# Side-chain replacements in a nanobody directed at EthD

The target was the ethyl tert-butyl ether degradation protein EthD from Novosphingobium. The site lay along a helix and the loop leading into it.

Target sequence: MVKMRMIALTTPKPGREQEFHDWYNNCHLPELVNQFGFTQASRWELVAKLMGSDTNPYLAIYEWEAEDPMAFLGQMGEAAQSGKLTQSDAQDFGTCYTAVFQALGEPVLPS

Starting nanobody (VHH) sequence: EVQLVESGGGLVQAGGSLRLSCVASGISIKNLALAWYRQPPGNERDWVATIGVSLTGYADSVKGRFTVSRDNAKNTLYLQMNSLEPEDTATYYCWDFSSMIWGQGTLVTVSS

Folding the sequences together gives this model.
Amino acid sequence: MVKMRMIALTTPKPGREQEFHDWYNNCHLPELVNQFGFTQASRWELVAKLMGSDTNPYLAIYEWEAEDPMAFLGQMGEAAQSGKLTQSDAQDFGTCYTAVFQALGEPVLPS
Amino acid sequence: EVQLVESGGGLVQAGGSLRLSCVASGISIKNLALAWYRQPPGNERDWVATIGVSLTGYADSVKGRFTVSRDNAKNTLYLQMNSLEPEDTATYYCWDFSSMIWGQGTLVTVSS
């Protein structure tokens, strides 16, 4: 089993923050978790930039484990074609960043 | 506008080979996740193969017979299909995960 993460860095359209959060919380996150086989998903708000370029104010992290990460992506593509996902135009899709990562090793814990 | 155009399908005898191409325009395929799916007659669209940055994956029914690859300079995704079986008869589609679009499909018919 390989530990996997998908991250989505997102920005709501100006003046539509509450609509964006309502859709994300009530529709988008639950639908993705229930339809794509993620084990969990969570949302995070930017509180401080410590280093680097500007980034989006909101982050979603989707987690799962897979024996075959590419088969999982294949199944996700099948689900996406079904049209079962609730859409929203409250997100600025021109500035989002979405990518999939696999674990390089075990978590480092305090001694 | 992002477009995907599949080609290379045709009629082939069992045991034969074909190479499918999917030419992308309006987007660079470098580092993108791309996939091949197929829809057998009267059936739903099934996953065939996925290529990512460092990994490839295949459906069990095609492992060892099919190879997915990409040529970034030609902005083209390929599917090399060897040892074809009548059960491989389907319309083959390429899929881009980033734009969530399909190509038009290319028909592969494998005769016994």

All structures and binding outcomes were computational estimates, and none was measured. Numbering ran sequentially along each chain, without an antibody numbering scheme.

In the starting model, the binder's framework residues Tyr37, Arg45, Trp47 and Trp102 lay along the target helix, between Met70 and Gln81. Its CDR2 loop covered target Pro69 and Met70, and CDR3 reached target Leu73. Each step altered the best design so far, called the parent sequence, and was compared with it.

## 1. Leu55Tyr/Phe97Met

Leu55 in CDR2 rested against target Pro69 and Met70, and Phe97 in CDR3 against target Leu73. The predicted effect of Leu55Tyr/Phe97Met on binding was a large reduction. No reliable pose emerged. Both hydrophobic contacts had been reshaped at once, so this step could not separate their effects.

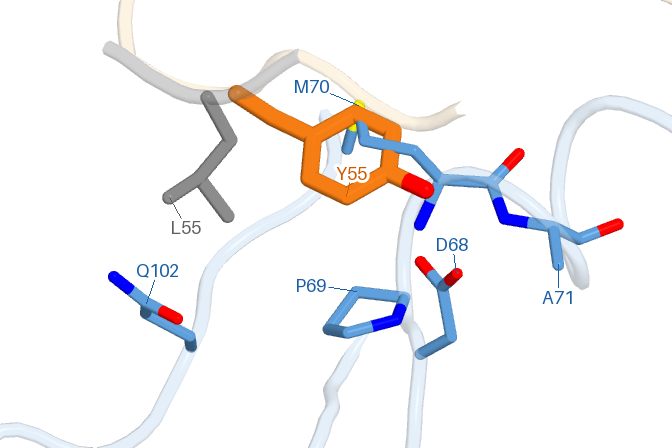
Leu55Tyr laid onto the parent pose near target Pro69 and Met70, with the old side chain gray, the new one orange and target residues blue. These views use one predicted model apiece and draw its polar contacts as dashes; some don't hold up in repeat predictions, and the text doesn't count them.

## 2. Gly57Val/Tyr58Arg

In CDR2, Gly57 grazed target Asp68 and Met70, while Tyr58 made no lasting contact. Modelled engagement of the target by the double variant waned sharply, and the binder could not be placed with confidence. A branched valine may have crowded position 57, although the arginine could also have been responsible.

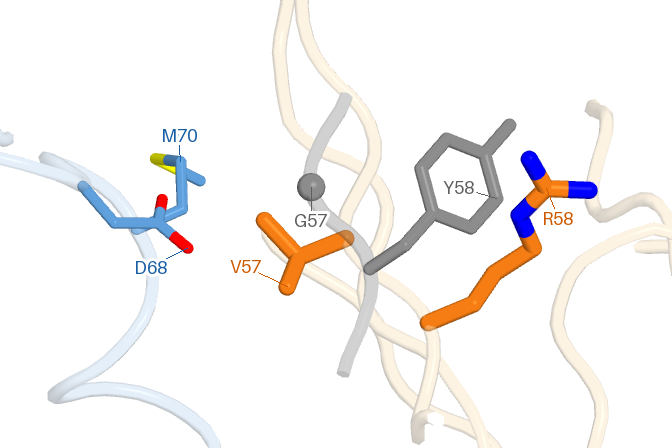
Gly57Val/Tyr58Arg with target Asp68 and Met70.

## 3. Thr50Lys/Phe97Leu

Thr50 in CDR2 contacted target Met70, and Phe97 contacted target Leu73. In the model, these replacements appeared to leave the binder far worse at binding, without a dependable pose. A charge beside a nonpolar surface and the loss of an aromatic ring were both plausible causes.

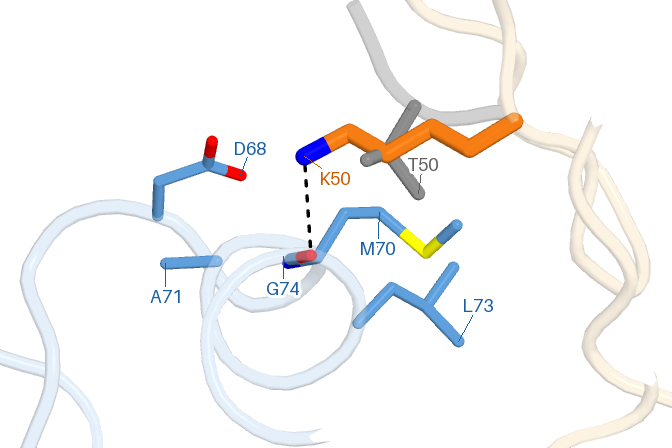
Thr50Lys with target Met70, Ala71 and Leu73.

## 4. Ser99Lys

Ser99 in CDR3 had no consistent contact with the target. The computed effect of Ser99Lys on binding was roughly neutral. The lysine also found no partner, which probably explained its tolerance. Elsewhere, binder Tyr37 lost its packing with target Gly77, and binder Arg45 with target Gln81, at no evident cost.

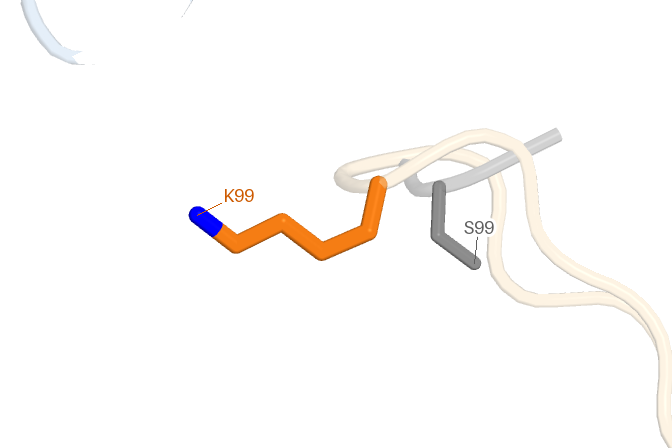
Ser99Lys, with no target residue close enough to be drawn.

## 5. Gly52Ser

Gly52 in CDR2 only brushed target Met70. Predicted engagement by the Gly52Ser variant waned. Serine made the same marginal contact, while binder Arg45 gained a backbone hydrogen bond with target Gln81 and binder Trp102 lost its packing there. These changes did not clearly explain the decline; the loop may have depended on glycine's backbone freedom.

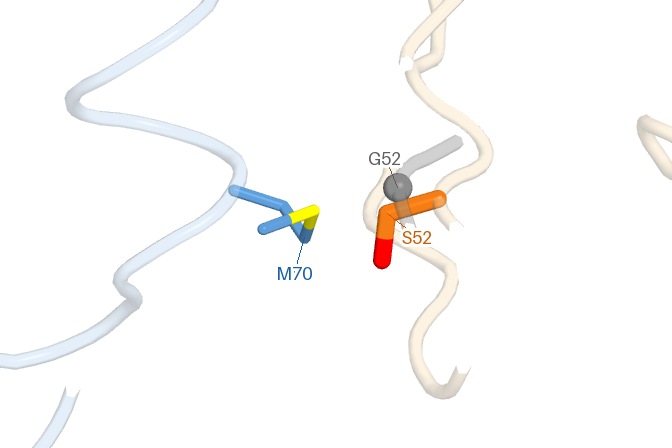
Gly52Ser with target Met70.

## 6. Gly52Ile/Leu55Pro

Gly52 lay at the edge of target Met70, which Leu55 contacted along with Pro69. The paired replacements appeared to leave the modelled binder much worse at binding. The pose shifted: Ile52 grazed target Leu73, Pro55 retained only Met70, and binder Trp47 lost target Met70 and Ala71. New framework contacts with target Gly77 and Gln81 did not compensate. Both replacements restricted the backbone and may have distorted CDR2.

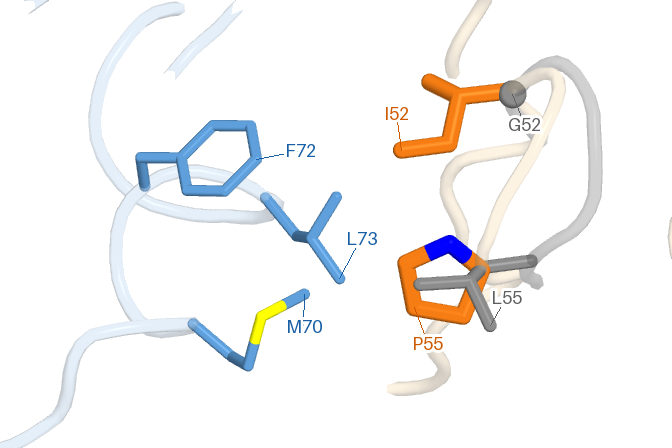
Gly52Ile/Leu55Pro near target Met70 and Leu73, with the parent binder laid onto the new pose.

## 7. Leu55Met

Leu55 sat against target Pro69 and Met70. The effect of Leu55Met on predicted binding was essentially neutral. Methionine kept both contacts and also reached target Gln102. A flexible nonpolar chain apparently served as well as leucine, but the extra reach brought no clear gain, and the parent sequence was retained.

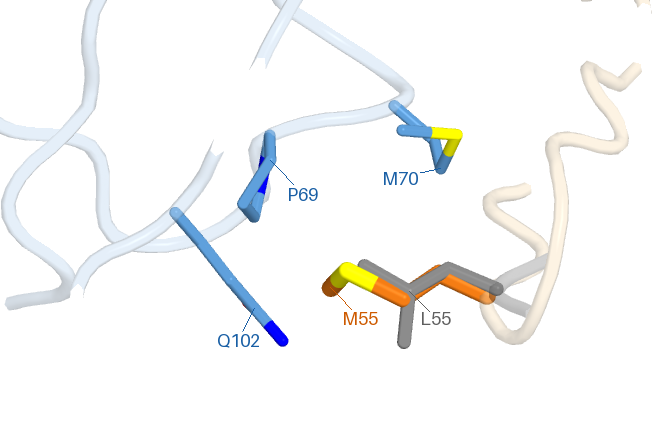
Leu55Met with target Pro69, Met70 and Gln102.

## 8. Gly57Asp/Phe97Leu

Gly57 lightly touched target Asp68 and Met70, and Phe97 lay on target Leu73. Computed engagement by this variant fell steeply, and no trustworthy pose was found. Aspartate might have been repelled by Asp68, and leucine might have covered Leu73 less well, but neither effect was isolated.

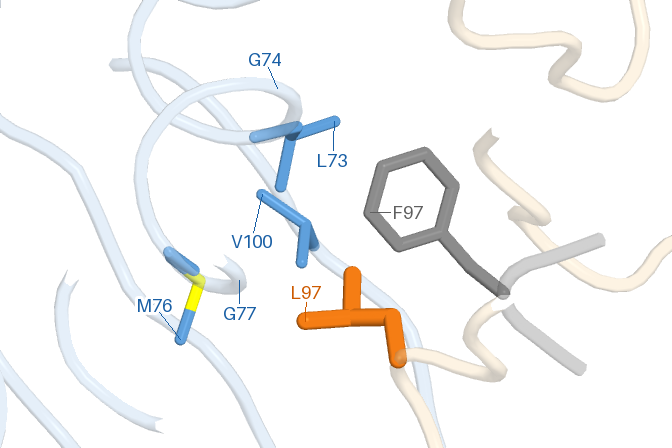
Phe97Leu with target Leu73, Gly74 and Gly77.

## 9. Thr50Lys

Thr50, which packed against target Met70, was replaced alone. In the model, Thr50Lys appeared to leave the binder far worse at binding, with its placement uncertain. The lysine was therefore sufficient to account for the loss in step 3. Its long, charged chain probably fitted poorly against this nonpolar patch.

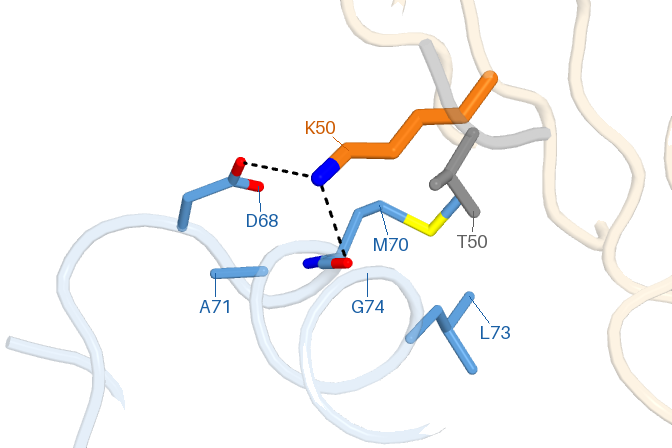
Thr50Lys with target Met70, Ala71 and Leu73.

## 10. Phe97Tyr

The ring of Phe97 contacted target Leu73. The predicted effect of Phe97Tyr on binding was about neutral, and it was not carried forward. Tyrosine preserved the packing and added a hydrogen bond to the Leu73 backbone. That bond may have merely repaid the cost of removing water from the hydroxyl.

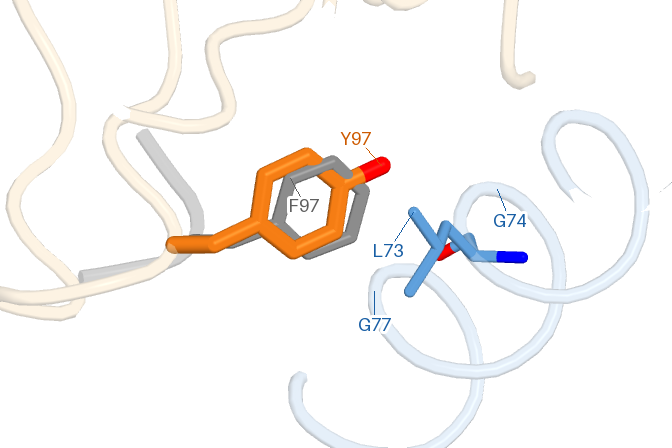
Phe97Tyr with target Leu73, Gly74 and Gly77.

## 11. Leu55Tyr

Leu55, the partner of target Pro69 and Met70, was changed by itself. Modelled engagement by the Leu55Tyr variant waned greatly, leaving no credible pose. This replacement could thus explain step 1 without Phe97Met. Since methionine was tolerated, the wide, rigid ring was the likely obstacle.

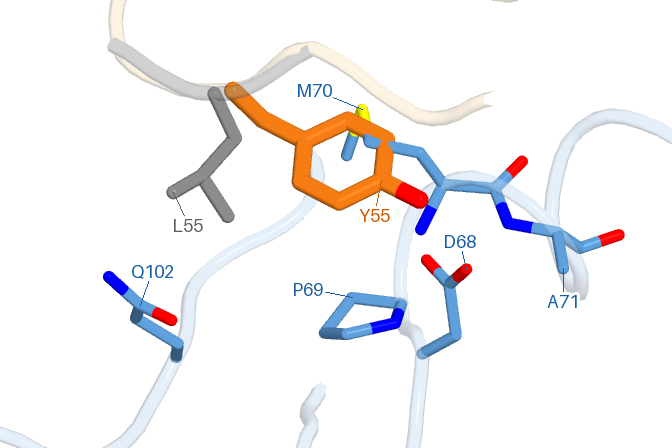
Leu55Tyr laid onto the parent pose near target Pro69, Met70 and Gln102.

## 12. Gly52Val/Leu55Asp

Gly52 skimmed target Met70, while Leu55 covered it and Pro69. These replacements appeared to leave the binder worse at binding in the prediction. Val52 packed against Met70, but Asp55 hardly reached it and lost Pro69. Reduced hydrophobic cover at position 55, the loss of glycine, or both may have outweighed the new contact.

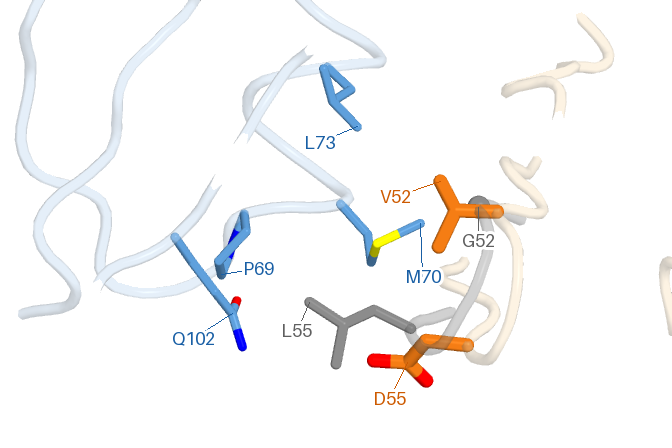
Gly52Val/Leu55Asp with target Pro69, Met70 and Leu73.

## 13. Tyr58Asn/Met100Leu

Tyr58 had no stable target contact, and Met100 in CDR3 just reached target Ala80. The computed effect of the pair on binding was close to neutral. Asn58 brushed target Asp68, and Leu100 made no persistent contact. Both positions seemed too peripheral for these replacements to matter.

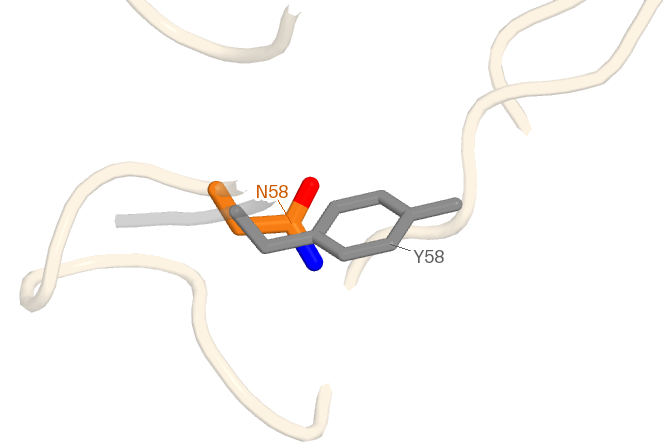
Tyr58Asn, with no target residue near enough to be drawn.

## 14. Gly52Pro

Gly52 made only glancing contact with target Met70. Predicted engagement by the Gly52Pro variant dropped sharply, and its pose could not be established. Every variant lacking this glycine had fared worse, consistent with a loop conformation that was hard for other residues, especially rigid proline, to adopt.

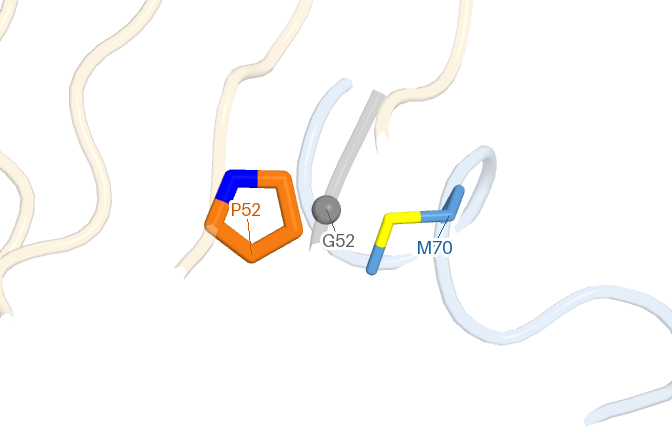
Gly52Pro with target Met70.

## 15. Thr50Val/Tyr58His

Thr50 rested on target Met70, whereas Tyr58 had no regular partner. In the model, Thr50Val/Tyr58His appeared to leave the binder better at binding, and the variant became the parent sequence. Val50 contacted both Met70 and Leu73 of the target, and His58 grazed target Asp68. Binder Lys63 gained a salt bridge with Asp68, while binder Trp47 lost Met70. Exchanging threonine's hydroxyl for a methyl plausibly suited the nonpolar patch, but the gain could not be assigned to either replacement alone.

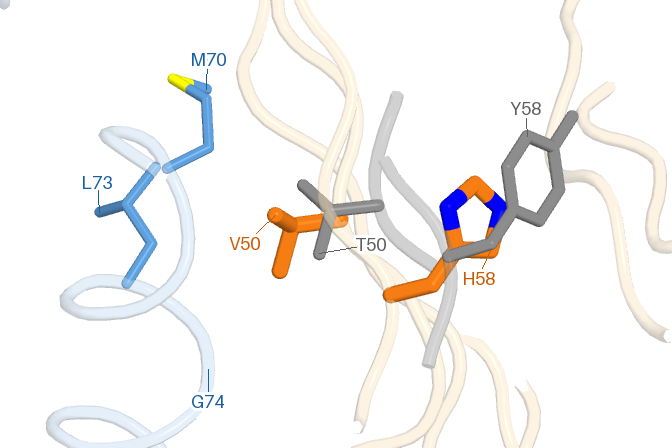
Thr50Val/Tyr58His with target Met70, Leu73 and Gly74.

## 16. Gly57Ser

Gly57 made only slight contact with target Asp68 and Met70. The predicted effect of Gly57Ser on binding was an improvement, and it was carried into the parent sequence. Serine formed hydrogen bonds to target Asp68 and the Ala71 backbone, and packed against Met70 and Ala71, although binder Tyr37 lost its contact with target Glu78. A small, uncharged hydroxyl probably suited the polar groups at the start of the helix.

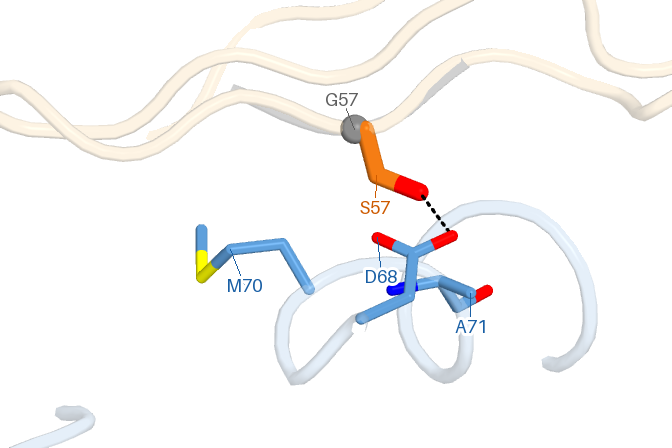
Gly57Ser with target Asp68, Met70 and Ala71.

## 17. Val50Leu/Phe97Leu

Val50 and Phe97 both bore on target Leu73. Computed engagement by the variant with leucine at both positions waned markedly. Leu50 contacted target Met70 and Leu73, but Leu97 scarcely reached Leu73, and binder Ser57 lost its hydrogen bond to the target Ala71 backbone. Extra bulk at position 50 may have displaced CDR2, or the missing ring may have left a gap.

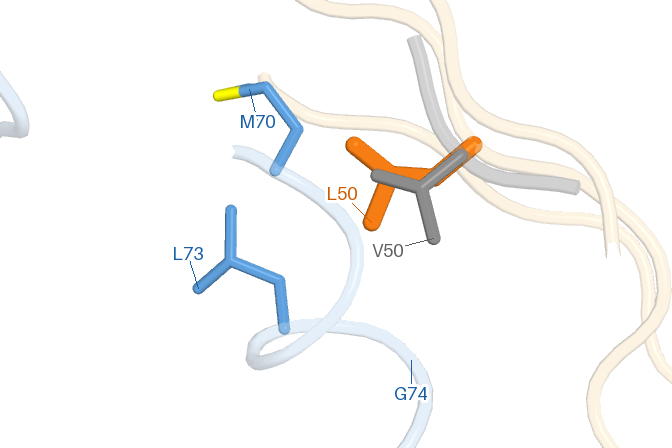
Val50Leu with target Met70, Leu73 and Gly74.

## 18. Ser57Glu

Ser57 was hydrogen-bonded to target Asp68 and Ala71 and packed against Met70 and Ala71. In the model, Ser57Glu appeared to leave the binder worse at binding. Glutamate packed against all these residues, and binder Arg45 regained target Gln81, but the serine's hydrogen bonds were gone. Their loss and the negative charge beside Asp68 probably explained the decline.

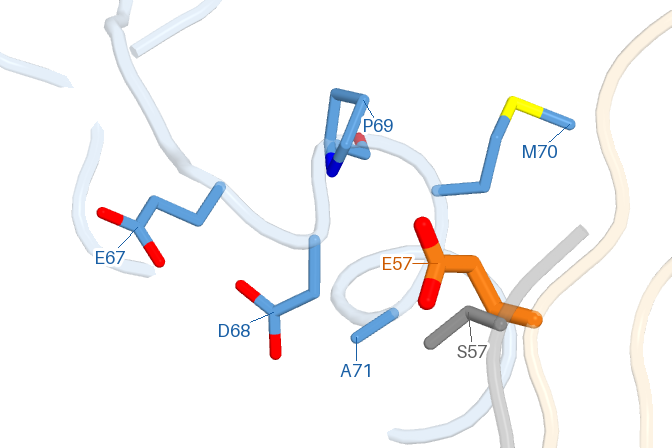
Ser57Glu with target Asp68, Met70 and Ala71.

## Final design and preferences of the site

The best design came from step 16 and carried Thr50Val/Gly57Ser/Tyr58His. It was predicted to bind far better than the starting nanobody, with a confidently modelled interface.

Final sequence: EVQLVESGGGLVQAGGSLRLSCVASGISIKNLALAWYRQPPGNERDWVAVIGVSLTSHADSVKGRFTVSRDNAKNTLYLQMNSLEPEDTATYYCWDFSSMIWGQGTLVTVSS

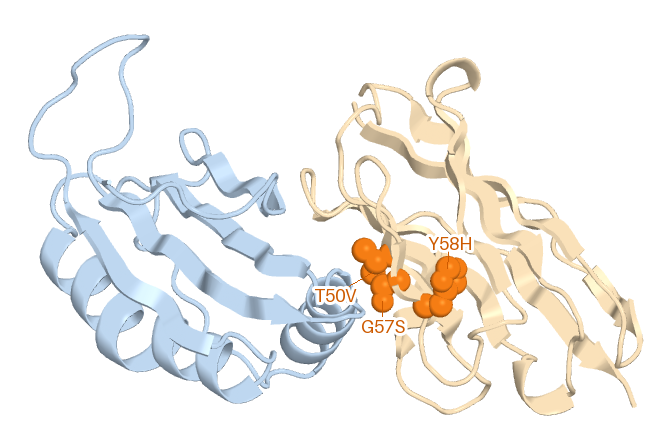
The final complex, with the target pale blue, the binder pale orange and side chains that differ from the start as orange spheres.

The predictions favored compact, well-fitted nonpolar cover over target Met70 and Leu73: valine at binder position 50, leucine or methionine at 55, and an aromatic ring at 97. Target Asp68 was best met by the small hydrogen-bonding Ser57, with binder Lys63 supplying an opposite charge. Along the helix, binder Tyr37 bonded to the target Gly74 backbone, Trp47 spanned target Ala71 to Glu78, and Trp102 met target Gln81. These framework residues were never varied, nor was binder Asp46, which remained near the like charge of target Glu78.

The predictions disfavored lysine at binder position 50, tyrosine at 55, an acidic residue at 57 and every tested departure from Gly52. Nonaromatic residues at 97 appeared only in poorly performing combinations, so the case against them was less certain. Added contacts alone did not ensure a predicted gain; the favored side chains matched the size and polarity of the target surface beneath them.